A serine at the tip of a short helix is the landmark of this site on the acyl carrier protein from Sphingomonas. It sits in an Asp-Ser-Leu motif, where proteins of this family typically attach the arm that carries their acyl cargo.

The target sequence: MTKEEFLRSVGEVIEAEQPLEPGRDLADYPTWDSLGILSLIDLFEELGIAVDLEALSALKTTDELVALAGSAIDG

The starting binder, an antibody Fv: VH: EVQLVESGGGLVQPGGSLRLSCAASGFTIKNDVMHWVRQAPGKGLEWVAVISPKFGFTAYADSVKGRFTISADTSKNTAYLQMNSLRAEDTAVYYCARLYRPGEDQAVYWGQGTLVTVSS VL: DIQMTQSPSSLSASVGDRVTITCRASQDIRTSLAWYQQKPGKAPKLLIYSGSNLESGVPSRFSGSGSGTDFTLTISSLQPEDFATYYCQQSLEFPWTFGQGTKVEIK

A model of the two together, with the target as the first chain:
Amino acid sequence: MTKEEFLRSVGEVIEAEQPLEPGRDLADYPTWDSLGILSLIDLFEELGIAVDLEALSALKTTDELVALAGSAIDG
Amino acid sequence: EVQLVESGGGLVQPGGSLRLSCAASGFTIKNDVMHWVRQAPGKGLEWVAVISPKFGFTAYADSVKGRFTISADTSKNTAYLQMNSLRAEDTAVYYCARLYRPGEDQAVYWGQGTLVTVSS
Amino acid sequence: DIQMTQSPSSLSASVGDRVTITCRASQDIRTSLAWYQQKPGKAPKLLIYSGSNLESGVPSRFSGSGSGTDFTLTISSLQPEDFATYYCQQSLEFPWTFGQGTKVEIK
């Protein structure tokens, strides 16, 4: 899964009104909150990403989110 | 038409137990997130608990952790709040709610509330 | 846990006045804040979501602003039906938390 595919999937799951793009502040995406992050559990489990809701809620940028996804991302 | 109907409130002694029910209609709680919120007489709102049946997730306010358990029976479309080790400060109107969610479905629904009185 | 502090706890104002209520979060909650209105004997009603978005059916005299830790609910021209208690509520992380409320009384 590429970085772009990962961010697109995240945006779809949290029902973001705009595409998640690299290098963006997560504050640009109001659906990135406790309920949005909760909705990502299935996606992250499919990708083998450890689910840590506290760590996810502390993220500031889409680049940090990609970094957290780590080896599940090919790009 | 969405409706949330709480039941099970009443008078209970300190240290006692009570189970509240929240029967939902007009939507399916299986894929939704249900909350309990309480309000002591003359006081403000206090968030109590949440359940996501789809994700098997629950969380609680610190004031009720270890004493209250939120659960759901998706076949009955009903959420529950099991309240144990009740204290006088748990006296409140208890609302079940489908609260604000960012995204396409912004609809917020509250039940009518059910009164729990914890008194000797 | 994130604590929400509202100010003032109560206020009195005349019809037509501009009313401002503030809410401060104990840590950065970005825009994950909602404002509710509650009238006596009734369940709360959502006014503003995500810090500044007006809920459908809510009069345009209500507005929300702010991000991070400091948020404001404004009623641009107070009406008699705006007598109520107002609550802010953060949804960034569990446990969710409400402010203690602001009671608005019409003179």

Every structure and binding verdict here comes from computation, and none has been measured. Binder residues carry H: for the heavy chain or L: for the light chain, target residues have no prefix, and numbering runs sequentially along each chain.

In the starting model, CDR-L3 hydrogen bonds to that serine, Ser34, while H:Phe55 and H:Phe57 of CDR-H2 lie against Leu38, farther along the helix. Each mutant is built on the best design so far, the baseline, and compared with it.

Does L:Arg30Tyr leave binding increased, decreased or unchanged?

Prediction: Decreased. In CDR-L1, the arginine rests against Ala27 and hydrogen bonds to the backbone of Ser57 and Leu59. With tyrosine, the complex cannot be modelled reliably, so its contacts are unknown. A rigid ring may fit poorly here.

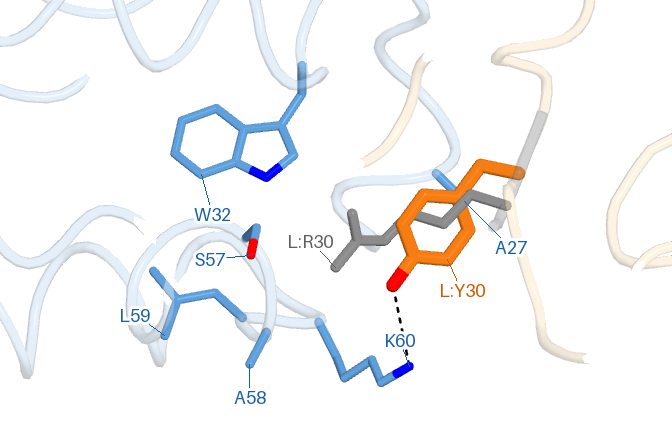
L:Arg30Tyr, with the old side chain in gray, the new one in orange and target residues including Ala27, Ser57 and Leu59 in blue. In every panel, a dashed line is a polar contact in that particular model; the text goes by what most predictions agree on, which may be fewer bonds.

Does H:Val33Leu improve binding over the baseline?

Prediction: No, binding declines. This CDR-H1 valine sits against Leu35, and the leucine version finds no convincing placement. Both side chains are hydrophobic, which suggests that the trouble is leucine's extra length or different branching.

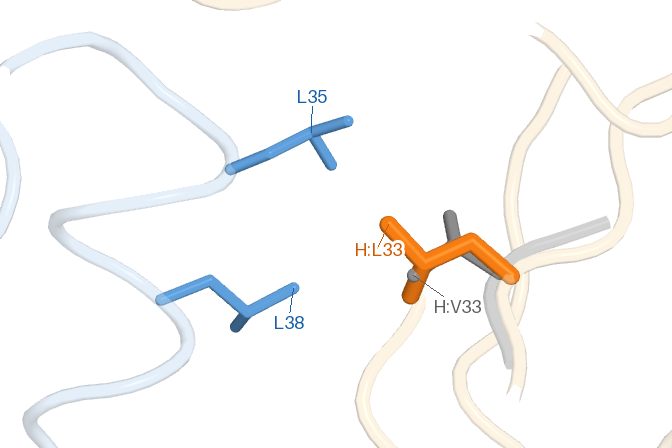
H:Val33Leu laid onto the baseline pose, beside Leu35 and Leu38.

What does L:Ser32Tyr do to binding strength?

Prediction: Binding strength decreases. The CDR-L1 serine only grazes Trp32 and Asp33. Tyrosine offers more surface, yet leaves the binding mode uncertain, so there may be little room behind that light contact.

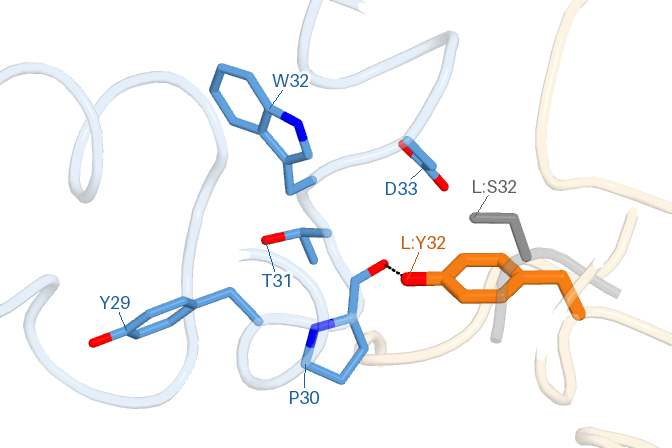
L:Ser32Tyr near the target stretch from Tyr29 to Asp33.

Is binding increased, decreased or unchanged by L:Leu92Phe?

Prediction: Essentially unchanged. Leucine and phenylalanine make the same hydrogen bond from the CDR-L3 backbone to the backbone of Ser34. A main-chain contact can survive a new side chain if the loop keeps its shape. The starting design remains the baseline.

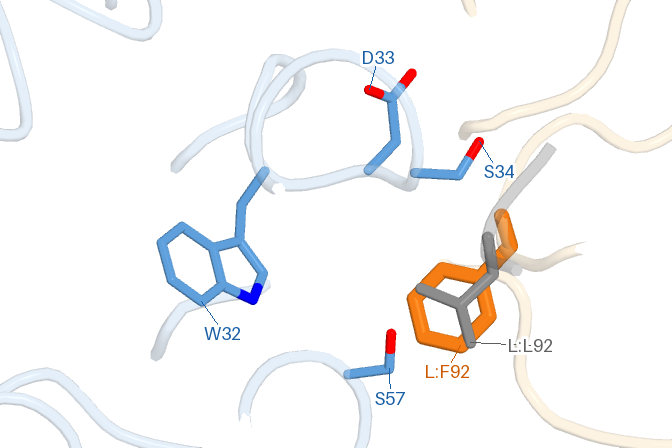
L:Leu92Phe with Trp32, Asp33, Ser34 and Ser57.

Compared with the baseline, does the L:Arg30Asn mutant bind better?

Prediction: Yes, binding improves greatly. Asparagine keeps the contact with Ala27 but gives up arginine's hydrogen bonds to the Ser57 and Leu59 backbone, so the contacts alone do not explain the gain. Removing a positive charge near Lys60 may help, but tyrosine does that too and fares worse, so compact size probably matters as well. The swap joins the baseline.

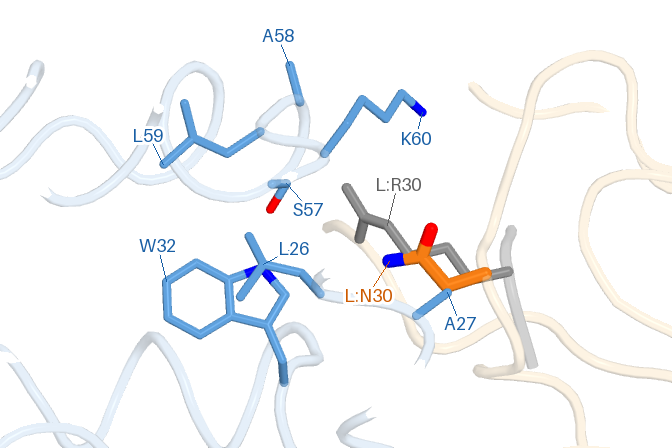
L:Arg30Asn among Ala27, Ser57, Leu59 and Lys60.

How does L:Leu92Val affect binding strength?

Prediction: Binding strength falls sharply. Leucine's backbone bonds to Ser34, whereas the valine mutant yields no trustworthy arrangement. Unlike leucine and phenylalanine, valine branches right beside the main chain, which may disturb the loop shape that this bond needs.

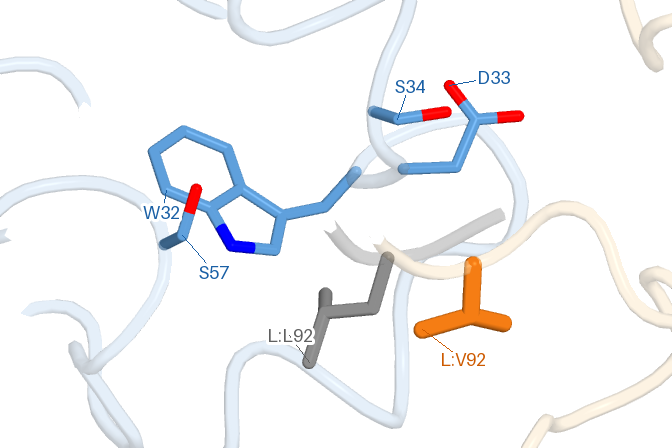
L:Leu92Val beside Trp32, Asp33, Ser34 and Ser57.

With H:Leu99Ile, is binding increased, decreased or unchanged?

Prediction: Increased, by a large margin. The CDR-H3 leucine has no consistent contact with the target, and isoleucine only brushes Leu35. More happens nearby: H:Val33 moves its contact from Leu35 to Leu38, H:Ser52 also meets Leu38, and H:Tyr100 hydrogen bonds to Ser39, while H:Pro102 leaves Thr31. The benefit may be indirect, through a better seating of the heavy chain on the helix. This mutant becomes the baseline.

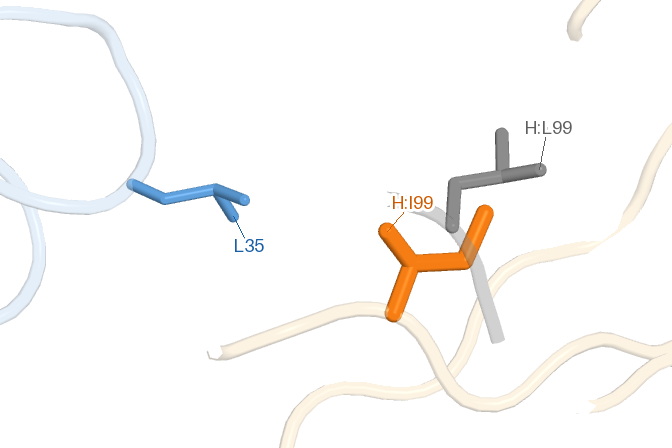
H:Leu99Ile next to Leu35.

Does L:Leu92Gly bind better than this new baseline?

Prediction: No, binding declines steeply. The backbone bond to Ser34 gives way to faint contact with Ser34 and Ser57. H:Val33 also loses Leu38, and H:Tyr100 loses its bond to Ser39. Glycine may make the loop too flexible, whereas leucine or phenylalanine would help hold the main chain in position.

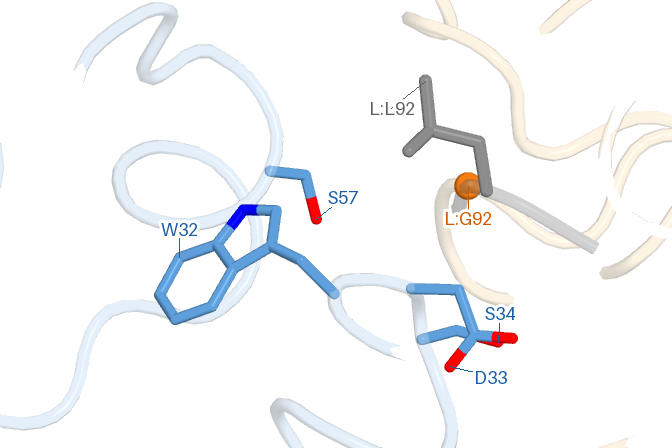
L:Leu92Gly with Trp32, Asp33, Ser34 and Ser57.

What is the impact of L:Ser91Tyr on binding strength?

Prediction: Binding strength decreases. This CDR-L3 position keeps its backbone hydrogen bonds to Ser34, and the new ring leans on Asp33 and Leu35, but the binder shifts. H:Lys54 gains salt bridges to Asp42 and Glu45, and L:Asn30 bonds to the Ala27 backbone. Meanwhile H:Ser52 loses Leu38, and both H:Phe55 and H:Tyr100 lose Ser39. The new contacts apparently fail to make up for the disturbed fit along the helix.

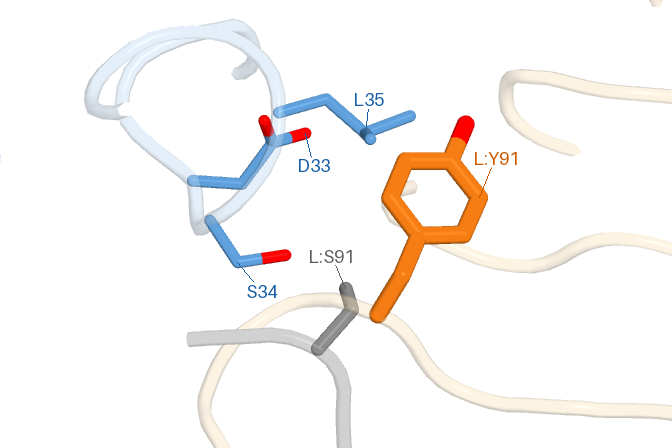
L:Ser91Tyr alongside Asp33, Ser34 and Leu35.

Does H:Phe55Gln increase binding, decrease it or leave it unchanged?

Prediction: Binding is decreased. The phenylalanine lies across Leu38, Ser39, Ile41 and Asp42. Glutamine still meets Leu38, Ser39 and Ile41 and hydrogen bonds to the Asp42 backbone, but H:Tyr100 loses its bond to Ser39 and H:Arg101 parts from Glu15. The cost may lie in those CDR-H3 losses as much as in the missing ring.

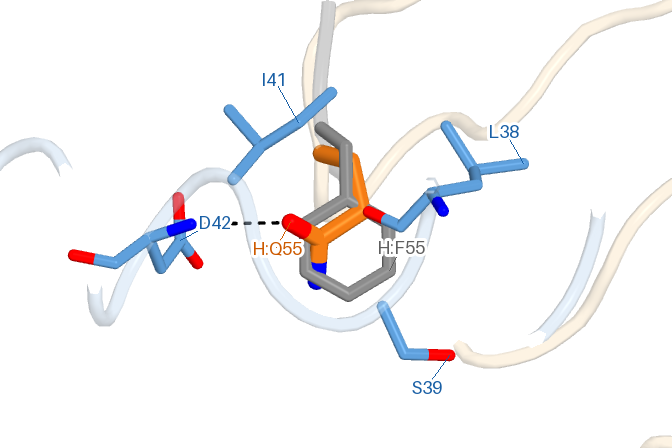
H:Phe55Gln with Leu38, Ser39, Ile41 and Asp42.

Is L:Trp96Val an improvement on the baseline?

Prediction: No, binding declines severely. The CDR-L3 tryptophan hydrogen bonds to Ser34 and presses against Leu35. With valine, the model settles on no dependable pose. A valine side chain cannot make that bond and offers much less surface, and either loss could contribute.

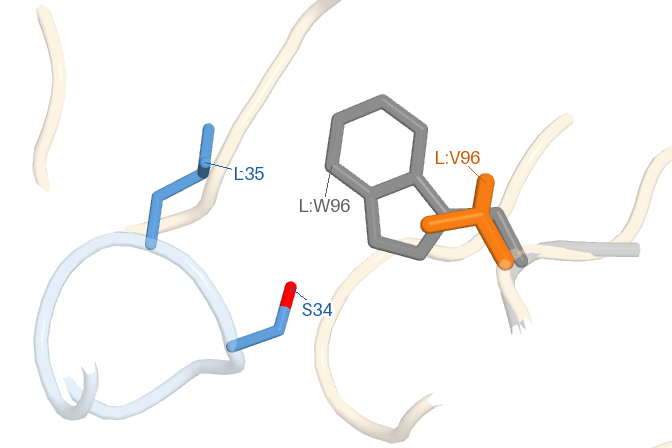
L:Trp96Val laid onto the baseline pose, beside Ser34 and Leu35.

How does binding strength respond to H:Ser52Ala?

Prediction: It decreases. Serine and alanine both touch Leu38 from CDR-H2, so the target contacts offer no explanation. The hydroxyl might help support the binder's own loop.

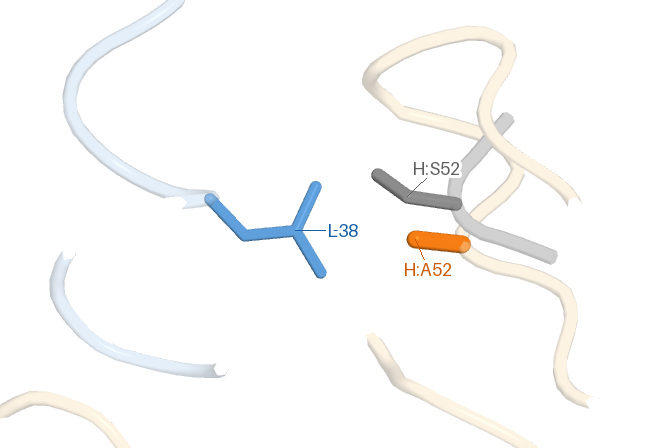
H:Ser52Ala next to Leu38.

Taken together, do H:Pro102Leu and L:Trp96Asn leave binding increased, decreased or unchanged?

Prediction: Increased. L:Asn96 keeps the hydrogen bond to Ser34 while giving up tryptophan's contact with Leu35. In CDR-H3, the proline skims Leu35 and its replacement skims Glu15. Around them, H:Val33 and H:Ile99 close in on Leu35 and H:Arg101 moves from Glu15 to Thr31, while H:Ser52 loses Leu38 and H:Tyr100 loses its bond to Ser39.

Neither swap is tested alone, so neither can take the credit, although the contrast with valine suggests that hydrogen bonding matters more than bulk at L:96. Both swaps enter the baseline.

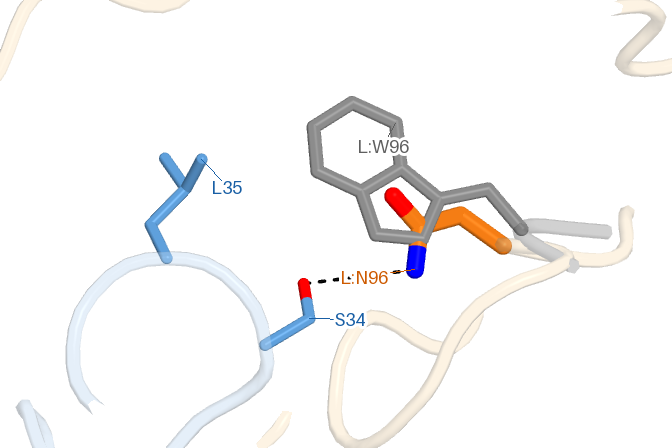
L:Trp96Asn with Ser34 and Leu35.

Does H:Asp105Glu improve on the baseline's binding?

Prediction: No, binding is on a par. Neither acid makes lasting contact with the target from this CDR-H3 position. Lengthening the side chain while keeping its charge seems to matter little, and the aspartate stays.

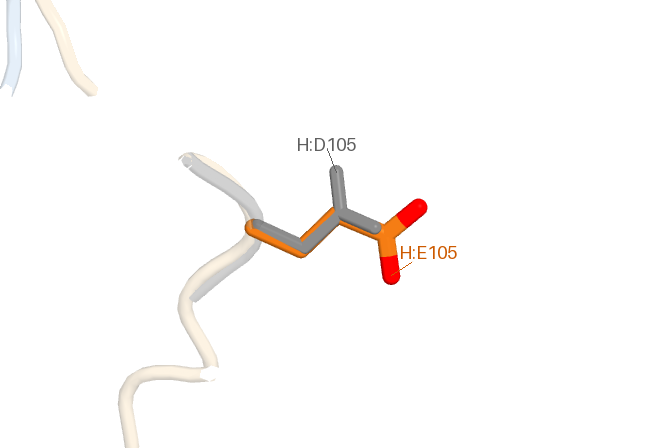
H:Asp105Glu, with no target residue close enough to be drawn.

What does H:Leu102Asp do to binding strength?

Prediction: Binding strength is about the same. Leucine's glancing contact with Glu15 is replaced by a negative charge close to that acid. Like charges repel, but water or loop movement may soften the penalty here. The baseline keeps its leucine.

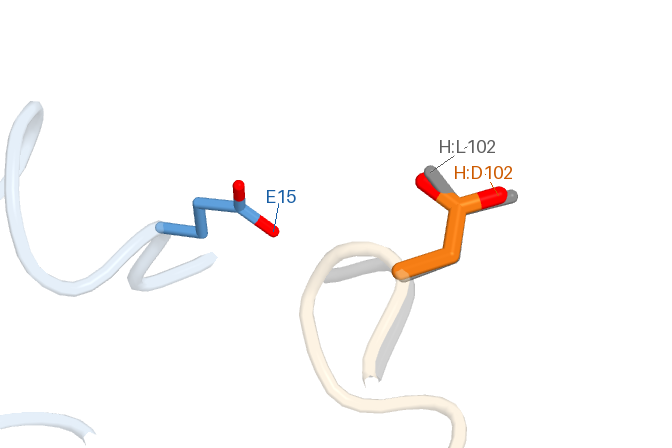
H:Leu102Asp near Glu15.

On the current baseline, is binding increased, decreased or unchanged by H:Phe55Gln?

Prediction: Roughly unchanged. Glutamine holds on to Leu38, Ser39 and Ile41 but not Asp42. H:Ser52 regains Leu38 and H:Phe57 reaches Ile41, while H:Glu104 loses Thr31. The same swap is harmful on the earlier baseline. Here its neighbours may compensate, and the H:Tyr100 bond to Ser39 is no longer there to lose. Phenylalanine is retained.

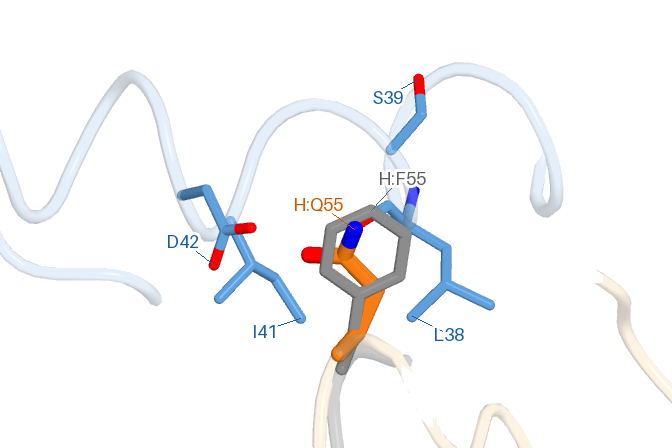
H:Phe55Gln beside Leu38, Ser39, Ile41 and Asp42.

Does the mutant combining H:Glu104Ile and L:Phe94Thr bind better than the baseline?

Prediction: No, binding declines sharply. In CDR-H3, H:Glu104 hydrogen bonds to the Glu17 backbone and nestles against Glu17, Pro30 and Thr31, despite sharing a charge with Glu17. In CDR-L3, L:Phe94 covers Ser34 and Leu38. The double mutant cannot be placed with any certainty. Losing the polar side chain, the ring or both could be responsible.

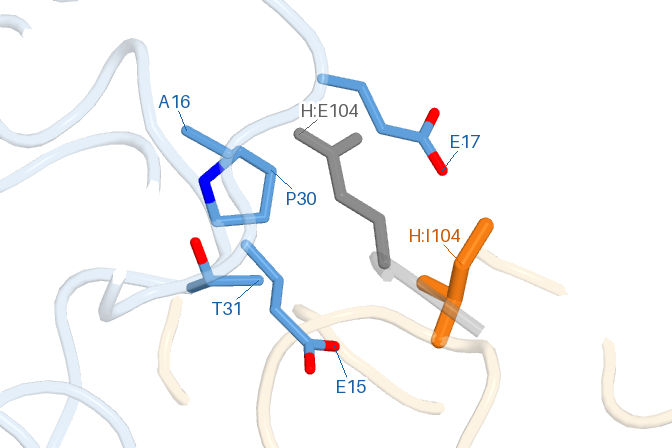
H:Glu104Ile laid onto the baseline pose, near Glu15, Glu17, Pro30 and Thr31.

What is the impact of L:Glu93Gln on binding strength?

Prediction: Binding strength is largely unaffected. Glutamate and glutamine both hydrogen bond to Ser57 from CDR-L3, which suggests that this contact does not depend on charge. The baseline stands.

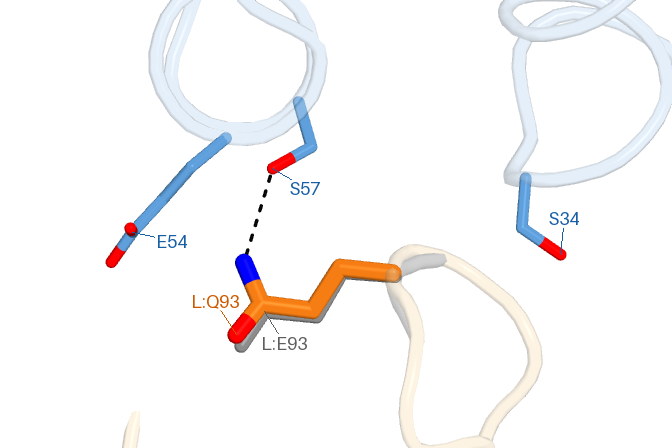
L:Glu93Gln with Ser34, Glu54 and Ser57.

The best design overall carries L:Arg30Asn, H:Leu99Ile, H:Pro102Leu and L:Trp96Asn. It is predicted to bind far better than the starting antibody, and its interface is modelled with confidence.

Its sequence: VH: EVQLVESGGGLVQPGGSLRLSCAASGFTIKNDVMHWVRQAPGKGLEWVAVISPKFGFTAYADSVKGRFTISADTSKNTAYLQMNSLRAEDTAVYYCARIYRLGEDQAVYWGQGTLVTVSS VL: DIQMTQSPSSLSASVGDRVTITCRASQDINTSLAWYQQKPGKAPKLLIYSGSNLESGVPSRFSGSGSGTDFTLTISSLQPEDFATYYCQQSLEFPNTFGQGTKVEIK

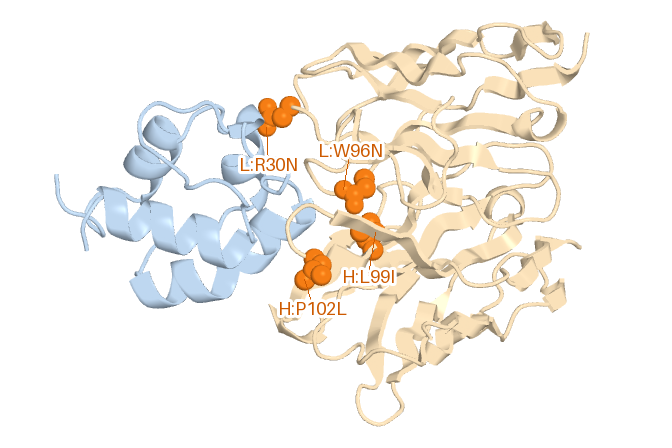
The final complex, with the target in pale blue, the binder in pale orange and the side chains that differ from the start as orange spheres.

What does this target want from a binder? The predictions favor a CDR-L3 that holds Ser34 through the backbone of L:Ser91 and L:Leu92 and a hydrogen-bonding side chain at L:96. Leucine or phenylalanine serves at L:92. Around that polar centre they favor close-fitting hydrophobic cover for the helix: H:Val33 and H:Ile99 on Leu35, and H:Phe55, H:Phe57 and L:Phe94 on Leu38. Glutamine can stand in at H:55, but only on one of the two baselines tried.

At the edges, the favored design has a compact, neutral L:Asn30 against Ala27 and a polar L:93 bonding to Ser57. H:Arg101 forms a salt bridge with Asp33, and H:Glu104 reaches the loops around Glu17 and Thr31. H:102 and H:105 accept the swaps tried there.

The predictions argue against tyrosine at L:30, L:32 or L:91, leucine at H:33, alanine at H:52, valine or glycine at L:92, valine at L:96, and the pairing of H:Glu104Ile with L:Phe94Thr. Across these models, side chains that fit closely and preserve the hold on Ser34 do better than ones that simply add bulk.